Antibody variants against a molybdopterin synthase subunit

The target is the molybdopterin synthase sulfur carrier subunit from Actinomycetes: MITVRYFAGARDAAGTETETVDTGTLGTLTEQIVAAHPTLADVLPRCSVLADGIRVHDPATPLSPGSTVDVLPPFAGG

The starting antibody Fv, its heavy (HC) and light (LC) chains each numbered sequentially, is: VH: QITLKESGPTLVKPTQTLTLTCTVSGFSLTSSDVNWIRQPPGKALEWLGVILGSGRTKYNAAFMSRLTITKDNSKNQVVLTMNNMDPVDTATYYCARPFYPEDGEDDYYWGQGTLVTVSS VL: DIQMTQSPSSLSASVGDRVTITCKASQDIFGVLAWYQQKPGKAPKLLIYDASSRRTGVPDRFSGSGYGTDFTFTISSLQPEDIATYFCQQGLWYPFTFGQGTKLEIK

Co-folded model of the target and the binder:
């Protein structure tokens, strides 16, 4: 299981501060959280994503079991 | 080219309602957030609130009882309404788009600002 | 609310000097910190995002560092056109908050 934490506009779009999702890649995680929270579809492309504190971009990036993923807002008020 | 521009009255009497319009160009209001920020003369910037691409809003708790942000996506306009103005609300008001690194390095993320003076 | 405490409030330096401004957050903001330059009568201009990333077109003499709560902004060799007020801003937690600013002057 992966723990996802949301901040600022991403938290507002998700409607929750944190949740758990199935282990996989950044791509499969993205699909799971958008399926659960359709409003994230508009917000996520603008967010930065950290996996255990390391910025990740590639949808194929594997995420280890027990990882924490942080969905960070864009800069300058977003 | 991305631009934002604030427009509205420059002088408001105490207790009146302020309405400011932010007119945007070069991006869609459905895919970008727009923030309102103010700066009292000689003081720090204060974040007032945001309207998200989705249309959802978040307000600074200090202002939320008298603050409303709305938008019209087809007119490229974001509107700030602030009730019960007081002389302490005298400030330059800005609308601003977040910087999105993935969009490239556009220069225009803040409007030029408009000074609103609240006095008798 | 996250308090951003900026230091110093004002600074006077000579052309060519190294200038350092600090910003402290009252809670962990990871690296979600921006540095702005504001000249009189103008809107703030974003120089540094993500604590250390320069915007394209920002001169190399401007740099930022830090993570968590303690952040530093540096001008390696002050130029006359750098006269401005500088602000930090956290963008992790609503309400977004700004440091009180550092007014930089050339002596």
């Amino acid at each position: 299981m992966i723990t996802v934490r949301y901040f600022a506009g991403a938290r507002d779009a998700a409607g929750t501060e944190t949740e758990t999702v199935d282990t996989g890649t950044l791509g499969t995680l993205t699909e799971q959280i958008v399926a659960a929270h359709p409003t994230l579809a508009d917000v996520l492309p603008r967010c930065s994503v950290l996996a255990d504190g390391i910025r990740v971009h590639d949808p194929a990036t594997p995420l280890s079991p027990g990882s924490t993923v942080d969905v960070l807002p864009p800069f300058a008020g977003g | 080219q991305i631009t934002l521009k604030e427009s509205g009255p420059t002088l408001v009497k105490p207790t009146q309602t302020l309405t400011l319009t932010c007119t945007v160009s070069g991006f869609s209001l459905t895919s970008s957030d727009v923030n309102w920020i103010r700066q009292p003369p000689g003081k720090a910037l204060e974040w007032l609130g945001v309207i998200l691409g989705s249309g959802r809003t978040k307000y600074n708790a200090a202002f939320m009882s008298r603050l409303t942000i709305t938008k019209d996506n087809s007119k490229n306009q974001v509107v700030l309404t602030m009730n019960n103005m007081d002389p302490v609300d005298t400030a330059t008001y800005y609308c601003a788009r977040p910087f999105y690194p993935e969009d490239g390095e556009d220069d225009y993320y803040w409007g030029q600002g408009t000074l609103v003076t609240v006095s008798s | 609310d996250i308090q951003m405490t900026q230091s110093p409030s004002s600074l006077s330096a000579s052309v060519g000097d190294r200038v350092t401004i600090t910003c402290k957050a009252s809670q962990d903001i990871f690296g979600v910190l921006a540095w702005y330059q504001q000249k009189p009568g103008k809107a703030p201009k974003l120089l540094i995002y993500d604590a250390s990333s320069r915007r394209t077109g920002v001169p190399d003499r401007f740099s930022g560092s830090g993570y968590g709560t303690d952040f530093t902004f540096t001008i390696s060799s002050l130029q006359p056109e750098d006269i401005a007020t500088y602000f930090c801003q956290q963008g992790l937690w609503y309400p977004f908050t700004f440091g009180q600013g550092t007014k930089l002057e050339i002596k």

Nothing here is measured; every structure and outcome is a computed prediction.

Problem 1. Claim: a variant with HC lysine 58 to arginine and LC tyrosine 49 to isoleucine is predicted to bind about as well as the starting design. True or false?

Solution. False; it is predicted to bind better and becomes the current lead. HC Arg58 keeps the salt bridge to target Asp12, with less packing, while LC Ile49 gives up contact with target Phe75. Packing appears elsewhere, including HC Pro101 against target Arg46, but the contacts do not clearly explain the gain.

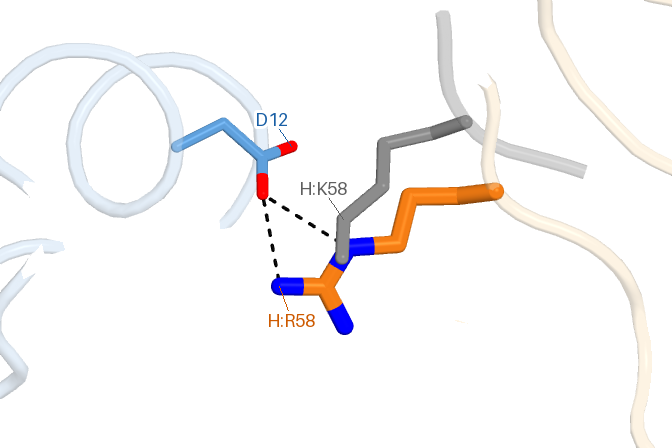
HC lysine 58 (gray) to arginine (orange) is shown with target Asp12 (blue). In every panel, a dashed line is a polar contact in that particular model; a bond that most other predictions lack is treated as absent in the text.

Problem 2. Would you estimate that LC phenylalanine 30 to leucine with LC phenylalanine 96 to alanine strengthens, weakens or preserves binding?

Solution. Weakens, by this estimate. LC Phe30 covers target Phe7, Leu50, Asp70 and Leu72, whereas leucine reaches only Phe7. LC Ala96 loses the ring's contacts with target Ala8 and Ala76. The smaller side chains probably leave nonpolar surface uncovered.

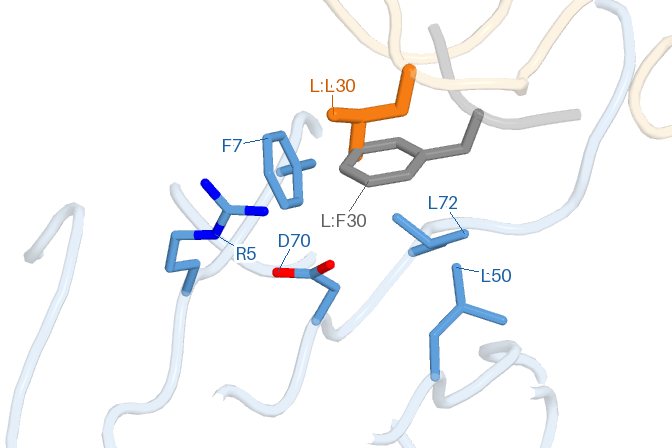
LC phenylalanine 30 to leucine is shown with target Phe7, Leu50, Asp70 and Leu72.

Problem 3. Do LC phenylalanine 30 to proline and LC leucine 92 to glutamate make the modelled association less stable?

Solution. Yes, it is predicted to be far less stable. LC Pro30 retains only target Phe7. LC Glu92 adds a backbone hydrogen bond to target Ala8 and a salt bridge to target Arg11, which apparently cannot offset the lost packing.

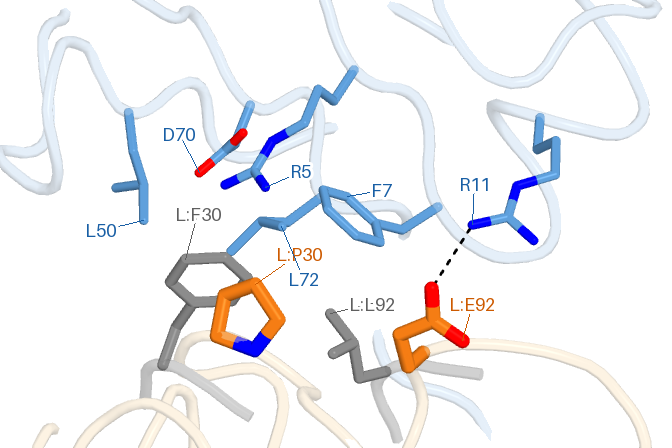
LC phenylalanine 30 to proline and leucine 92 to glutamate appear with target Phe7, Arg11 and Leu50.

Problem 4. True or false: LC phenylalanine 30 to methionine with LC phenylalanine 96 to arginine weakens predicted binding.

Solution. True, it becomes far weaker in the prediction, and no reliable complex emerges. Placing a charge where LC Phe96 meets target Ala8 and Ala76 may be costly, though neither mutation is tested alone.

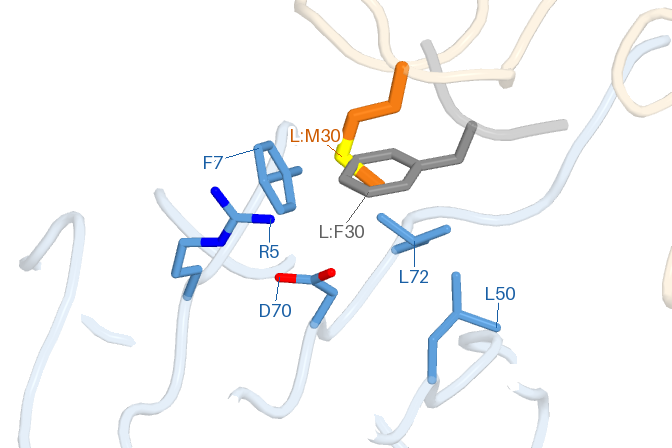
LC phenylalanine 30 to methionine is shown with target Phe7, Leu50, Asp70 and Leu72.

Problem 5. Claim: HC proline 98 to valine with LC glutamine 89 to phenylalanine roughly matches the current lead in predicted binding. True or false?

Solution. False; the variant is predicted to bind worse. HC Pro98 rests against target Ala76 and LC Gln89 against target Phe75. Neither replacement holds a consistent contact, and the antibody sits differently.

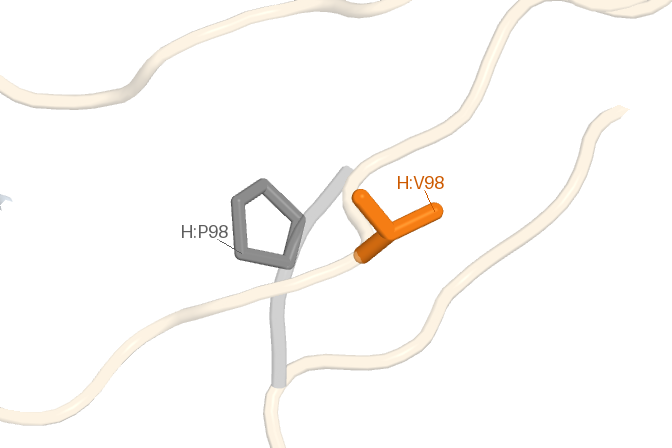
HC proline 98 to valine is shown with the old binder overlaid on the new pose.

Problem 6. What is your best estimate of how HC tyrosine 100 to aspartate with LC alanine 34 to tyrosine affects binding?

Solution. It weakens greatly, by this estimate, and the antibody cannot be placed with confidence. The HC Tyr100 ring that lies against target Arg46 and Pro74 is removed, and LC Tyr34 may crowd target Phe75 where alanine fits.

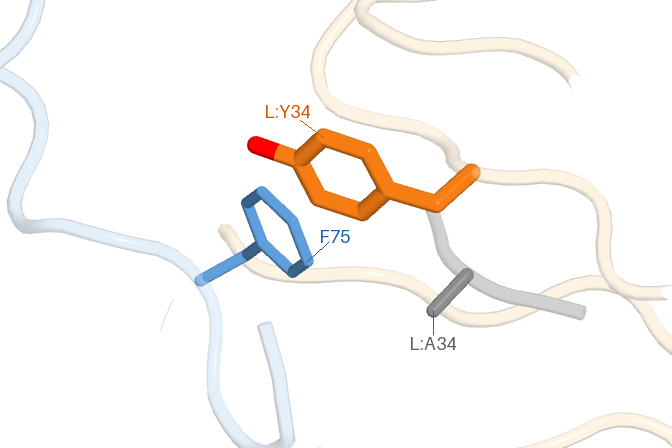
LC alanine 34 to tyrosine is shown with target Phe75.

Problem 7. Do HC serine 32 to tyrosine and LC tryptophan 93 to serine destabilize the modelled association?

Solution. Yes, predicted stability falls. LC Trp93 lies against target Phe7, Ala8 and Arg11, while serine only grazes Phe7, a plausible source of the loss. Either residue at HC position 32 merely brushes target Arg46.

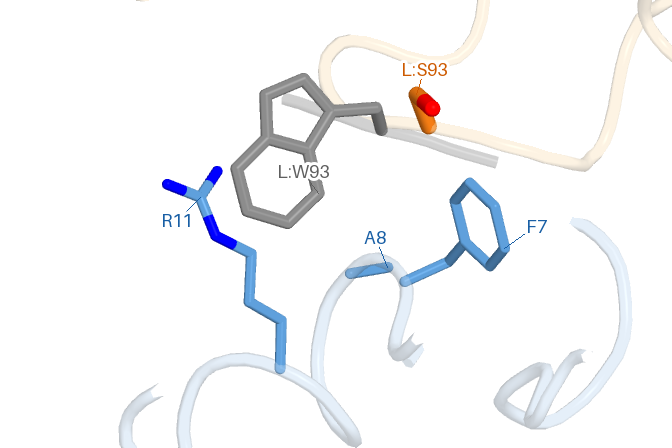
LC tryptophan 93 to serine is shown with target Phe7, Ala8 and Arg11.

Problem 8. True or false: LC leucine 33 to tyrosine with LC leucine 92 to tyrosine gives a weaker predicted binder.

Solution. True, it is predicted to be weaker. LC Tyr92 keeps target Phe7 and adds hydrogen bonds to target Ala8 and Glu17, while LC position 33 stays peripheral. However, the antibody shifts and HC Phe99 moves its backbone hydrogen bond from target Phe75 to Ala76. That rearrangement may outweigh the new bonds.

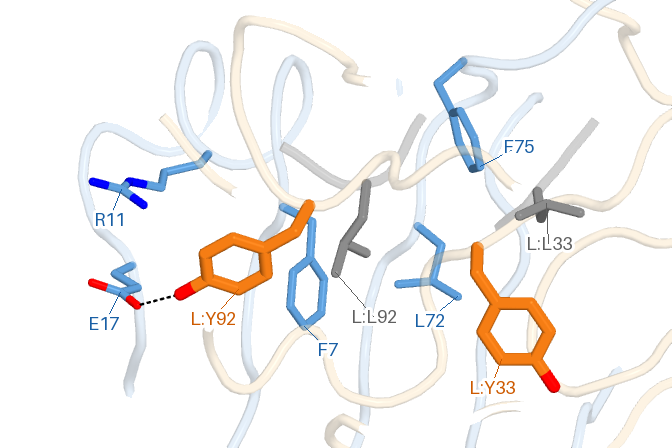
LC leucines 33 and 92 to tyrosine appear with target Phe7, Glu17 and Phe75.

Problem 9. Claim: HC proline 101 to glycine with LC glycine 91 to leucine leaves predicted binding about equal. True or false?

Solution. False; predicted binding is far worse, with no dependable arrangement. Losing HC Pro101, which touches target Arg46, may loosen its loop, and LC Leu91 may lack room beside target Pro73 and Phe75.

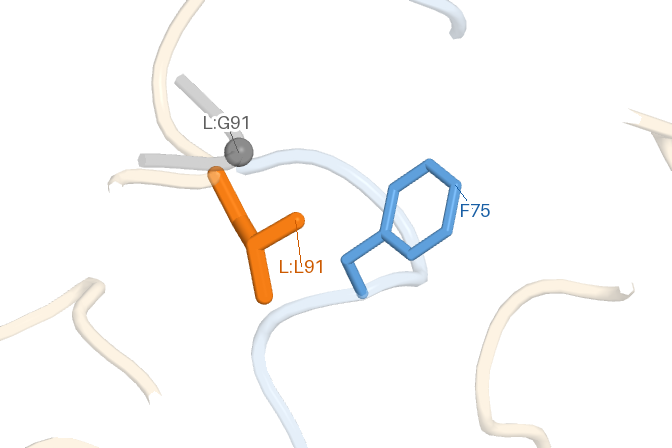
LC glycine 91 to leucine is shown with target Phe75.

Problem 10. Would you estimate that LC phenylalanine 30 to isoleucine with LC tryptophan 93 to aspartate strengthens, weakens or preserves binding?

Solution. Strengthens, by this estimate, and both mutations join the current lead. The antibody shifts, with LC Ile30 keeping target Leu50 and Asp70 but releasing Phe7 and Leu72. LC Asp93 still touches target Phe7, and now hydrogen bonds to the Ala8 backbone and pairs with Arg11. This polar match probably helps, although the trial does not isolate it.

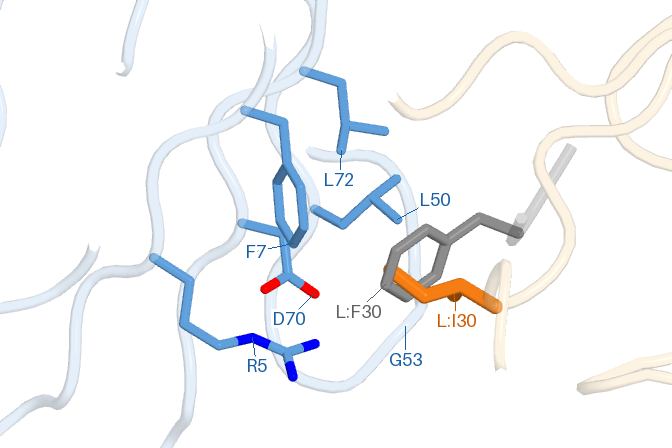
LC phenylalanine 30 to isoleucine is shown with target Phe7, Leu50, Asp70 and Leu72.

Problem 11. Do HC tyrosine 108 to methionine and LC aspartate 93 to tryptophan make the modelled association less stable?

Solution. Yes, it is computed to be less stable. HC Met108 gains contact with target Ala76, but LC Trp93 keeps only target Phe7. Losing the bonds to target Ala8 and Arg11 is the likelier cause.

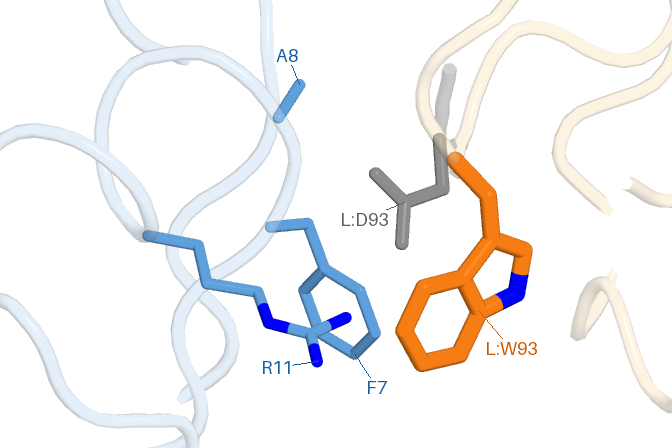
LC aspartate 93 to tryptophan is shown with target Phe7, Ala8 and Arg11.

Problem 12. True or false: HC tyrosine 100 to asparagine with LC aspartate 93 to asparagine weakens predicted binding.

Solution. True, predicted binding weakens. Neutral LC Asn93 keeps the hydrogen bond to target Ala8 but loses the Arg11 salt bridge and Phe7 contact. HC Asn100 leaves target Pro74 and hardly reaches Arg46. Either mutation could be responsible.

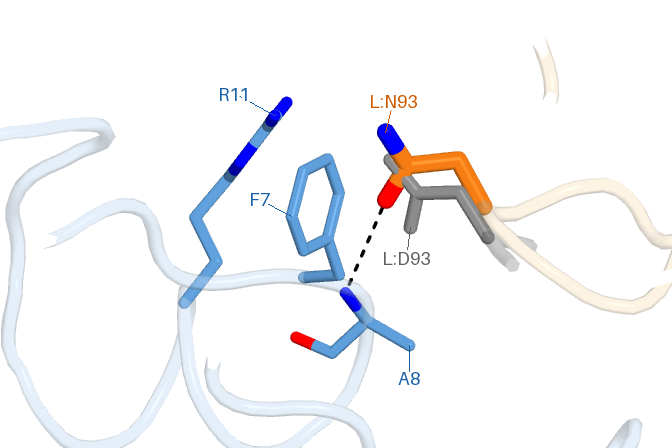
LC aspartate 93 to asparagine is shown with target Phe7, Ala8 and Arg11.

Problem 13. Claim: the HC leucine 52 to glutamine variant and the current lead are predicted to bind about equally. True or false?

Solution. True, about equally in the prediction, so the current lead stands. Leucine skims target Val43, whereas glutamine hydrogen bonds to target Asp12. That bond may simply replace bonds to water.

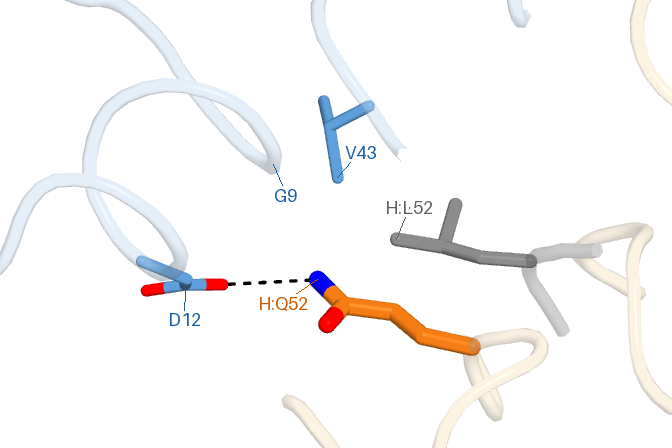
HC leucine 52 to glutamine is shown with target Gly9, Asp12 and Val43.

Problem 14. What is your best estimate of how HC tyrosine 108 to aspartate affects binding?

Solution. It strengthens, by this estimate, and the variant becomes the current lead. Tyrosine only grazes target Phe75, while aspartate nestles against target Ala76 and Gly77 and hydrogen bonds to the Gly77 backbone. HC Asn35 also bonds to that backbone and, with HC Ile37, meets target Gly78. The smaller, polar side chain seems to let the target's tail settle between the antibody domains.

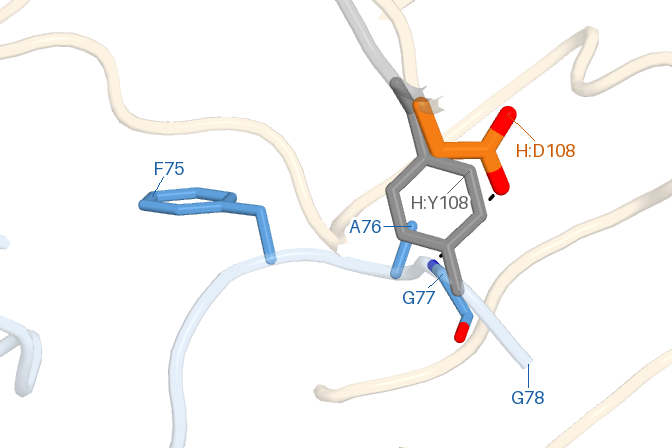
HC tyrosine 108 to aspartate is shown with target Phe75 through Gly78.

Problem 15. Do HC proline 98 to methionine and LC aspartate 93 to tyrosine destabilize the modelled association?

Solution. Yes, predicted stability drops sharply. LC Tyr93 keeps target Phe7 but forfeits the bonds to Ala8 and Arg11. HC Met98 touches target Ala76 instead of Pro74, the antibody shifts, and HC Asn35 releases the tail.

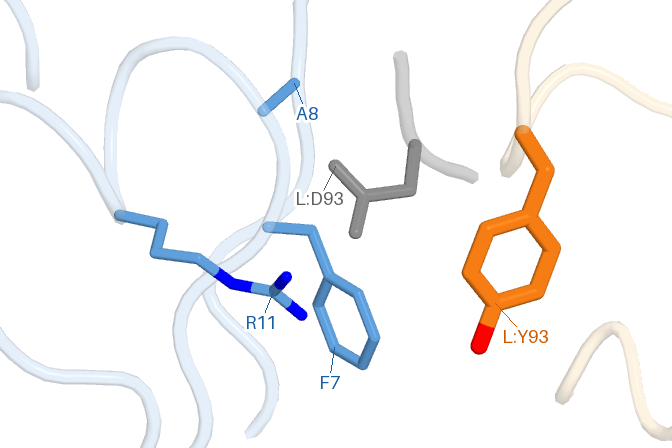
LC aspartate 93 to tyrosine is shown with target Phe7, Ala8 and Arg11.

Problem 16. True or false: HC asparagine 35 to threonine with LC aspartate 93 to tyrosine gives a weaker predicted binder.

Solution. True, it is predicted to be far weaker. HC Thr35 still touches target Gly78 but loses the Gly77 hydrogen bond, and LC Tyr93 again lacks the bonds to target Ala8 and Arg11. Both losses may contribute.

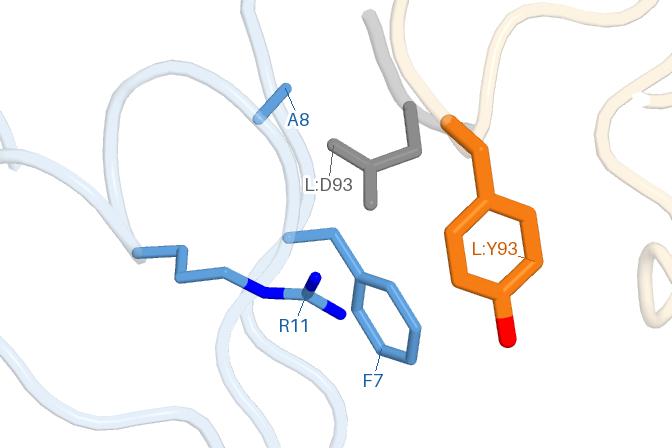
LC aspartate 93 to tyrosine appears beside target Phe7, Ala8 and Arg11.

The best design comes from trial 14 and is predicted to bind far better than the start. It carries HC Arg58 and Asp108 with LC Ile30, Ile49 and Asp93: VH: QITLKESGPTLVKPTQTLTLTCTVSGFSLTSSDVNWIRQPPGKALEWLGVILGSGRTRYNAAFMSRLTITKDNSKNQVVLTMNNMDPVDTATYYCARPFYPEDGEDDDYWGQGTLVTVSS VL: DIQMTQSPSSLSASVGDRVTITCKASQDIIGVLAWYQQKPGKAPKLLIIDASSRRTGVPDRFSGSGYGTDFTFTISSLQPEDIATYFCQQGLDYPFTFGQGTKLEIK

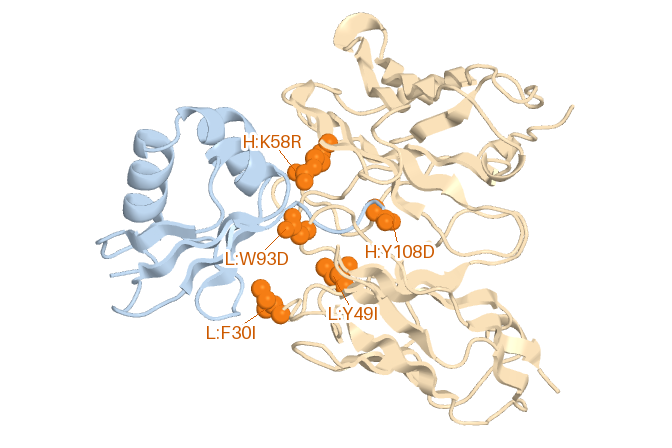
The final complex shows the target in pale blue, the binder in pale orange and the mutated side chains as orange spheres.

The predictions favor a binder that encloses the target's tail, Phe75 through Gly78, with short hydrogen-bonding side chains at HC Asp108 and Asn35. Of the retained mutations, only HC Asp108 is tested alone. They also favor an acid at LC position 93 facing target Arg11 and the Ala8 backbone, and a hydrophobic residue at LC position 30 that reaches target Leu50 and Asp70. The best design keeps the rings of HC Tyr100, against target Arg46 and Pro74, and LC Phe96, against target Ala8.

On the evidence of paired mutations, the predictions disfavor removing those rings, replacing HC Pro98 or Pro101, and adding bulk at LC Ala34 or Gly91 beside target Phe75. A new hydrogen bond or salt bridge does not ensure better predicted binding, especially when existing packing is lost.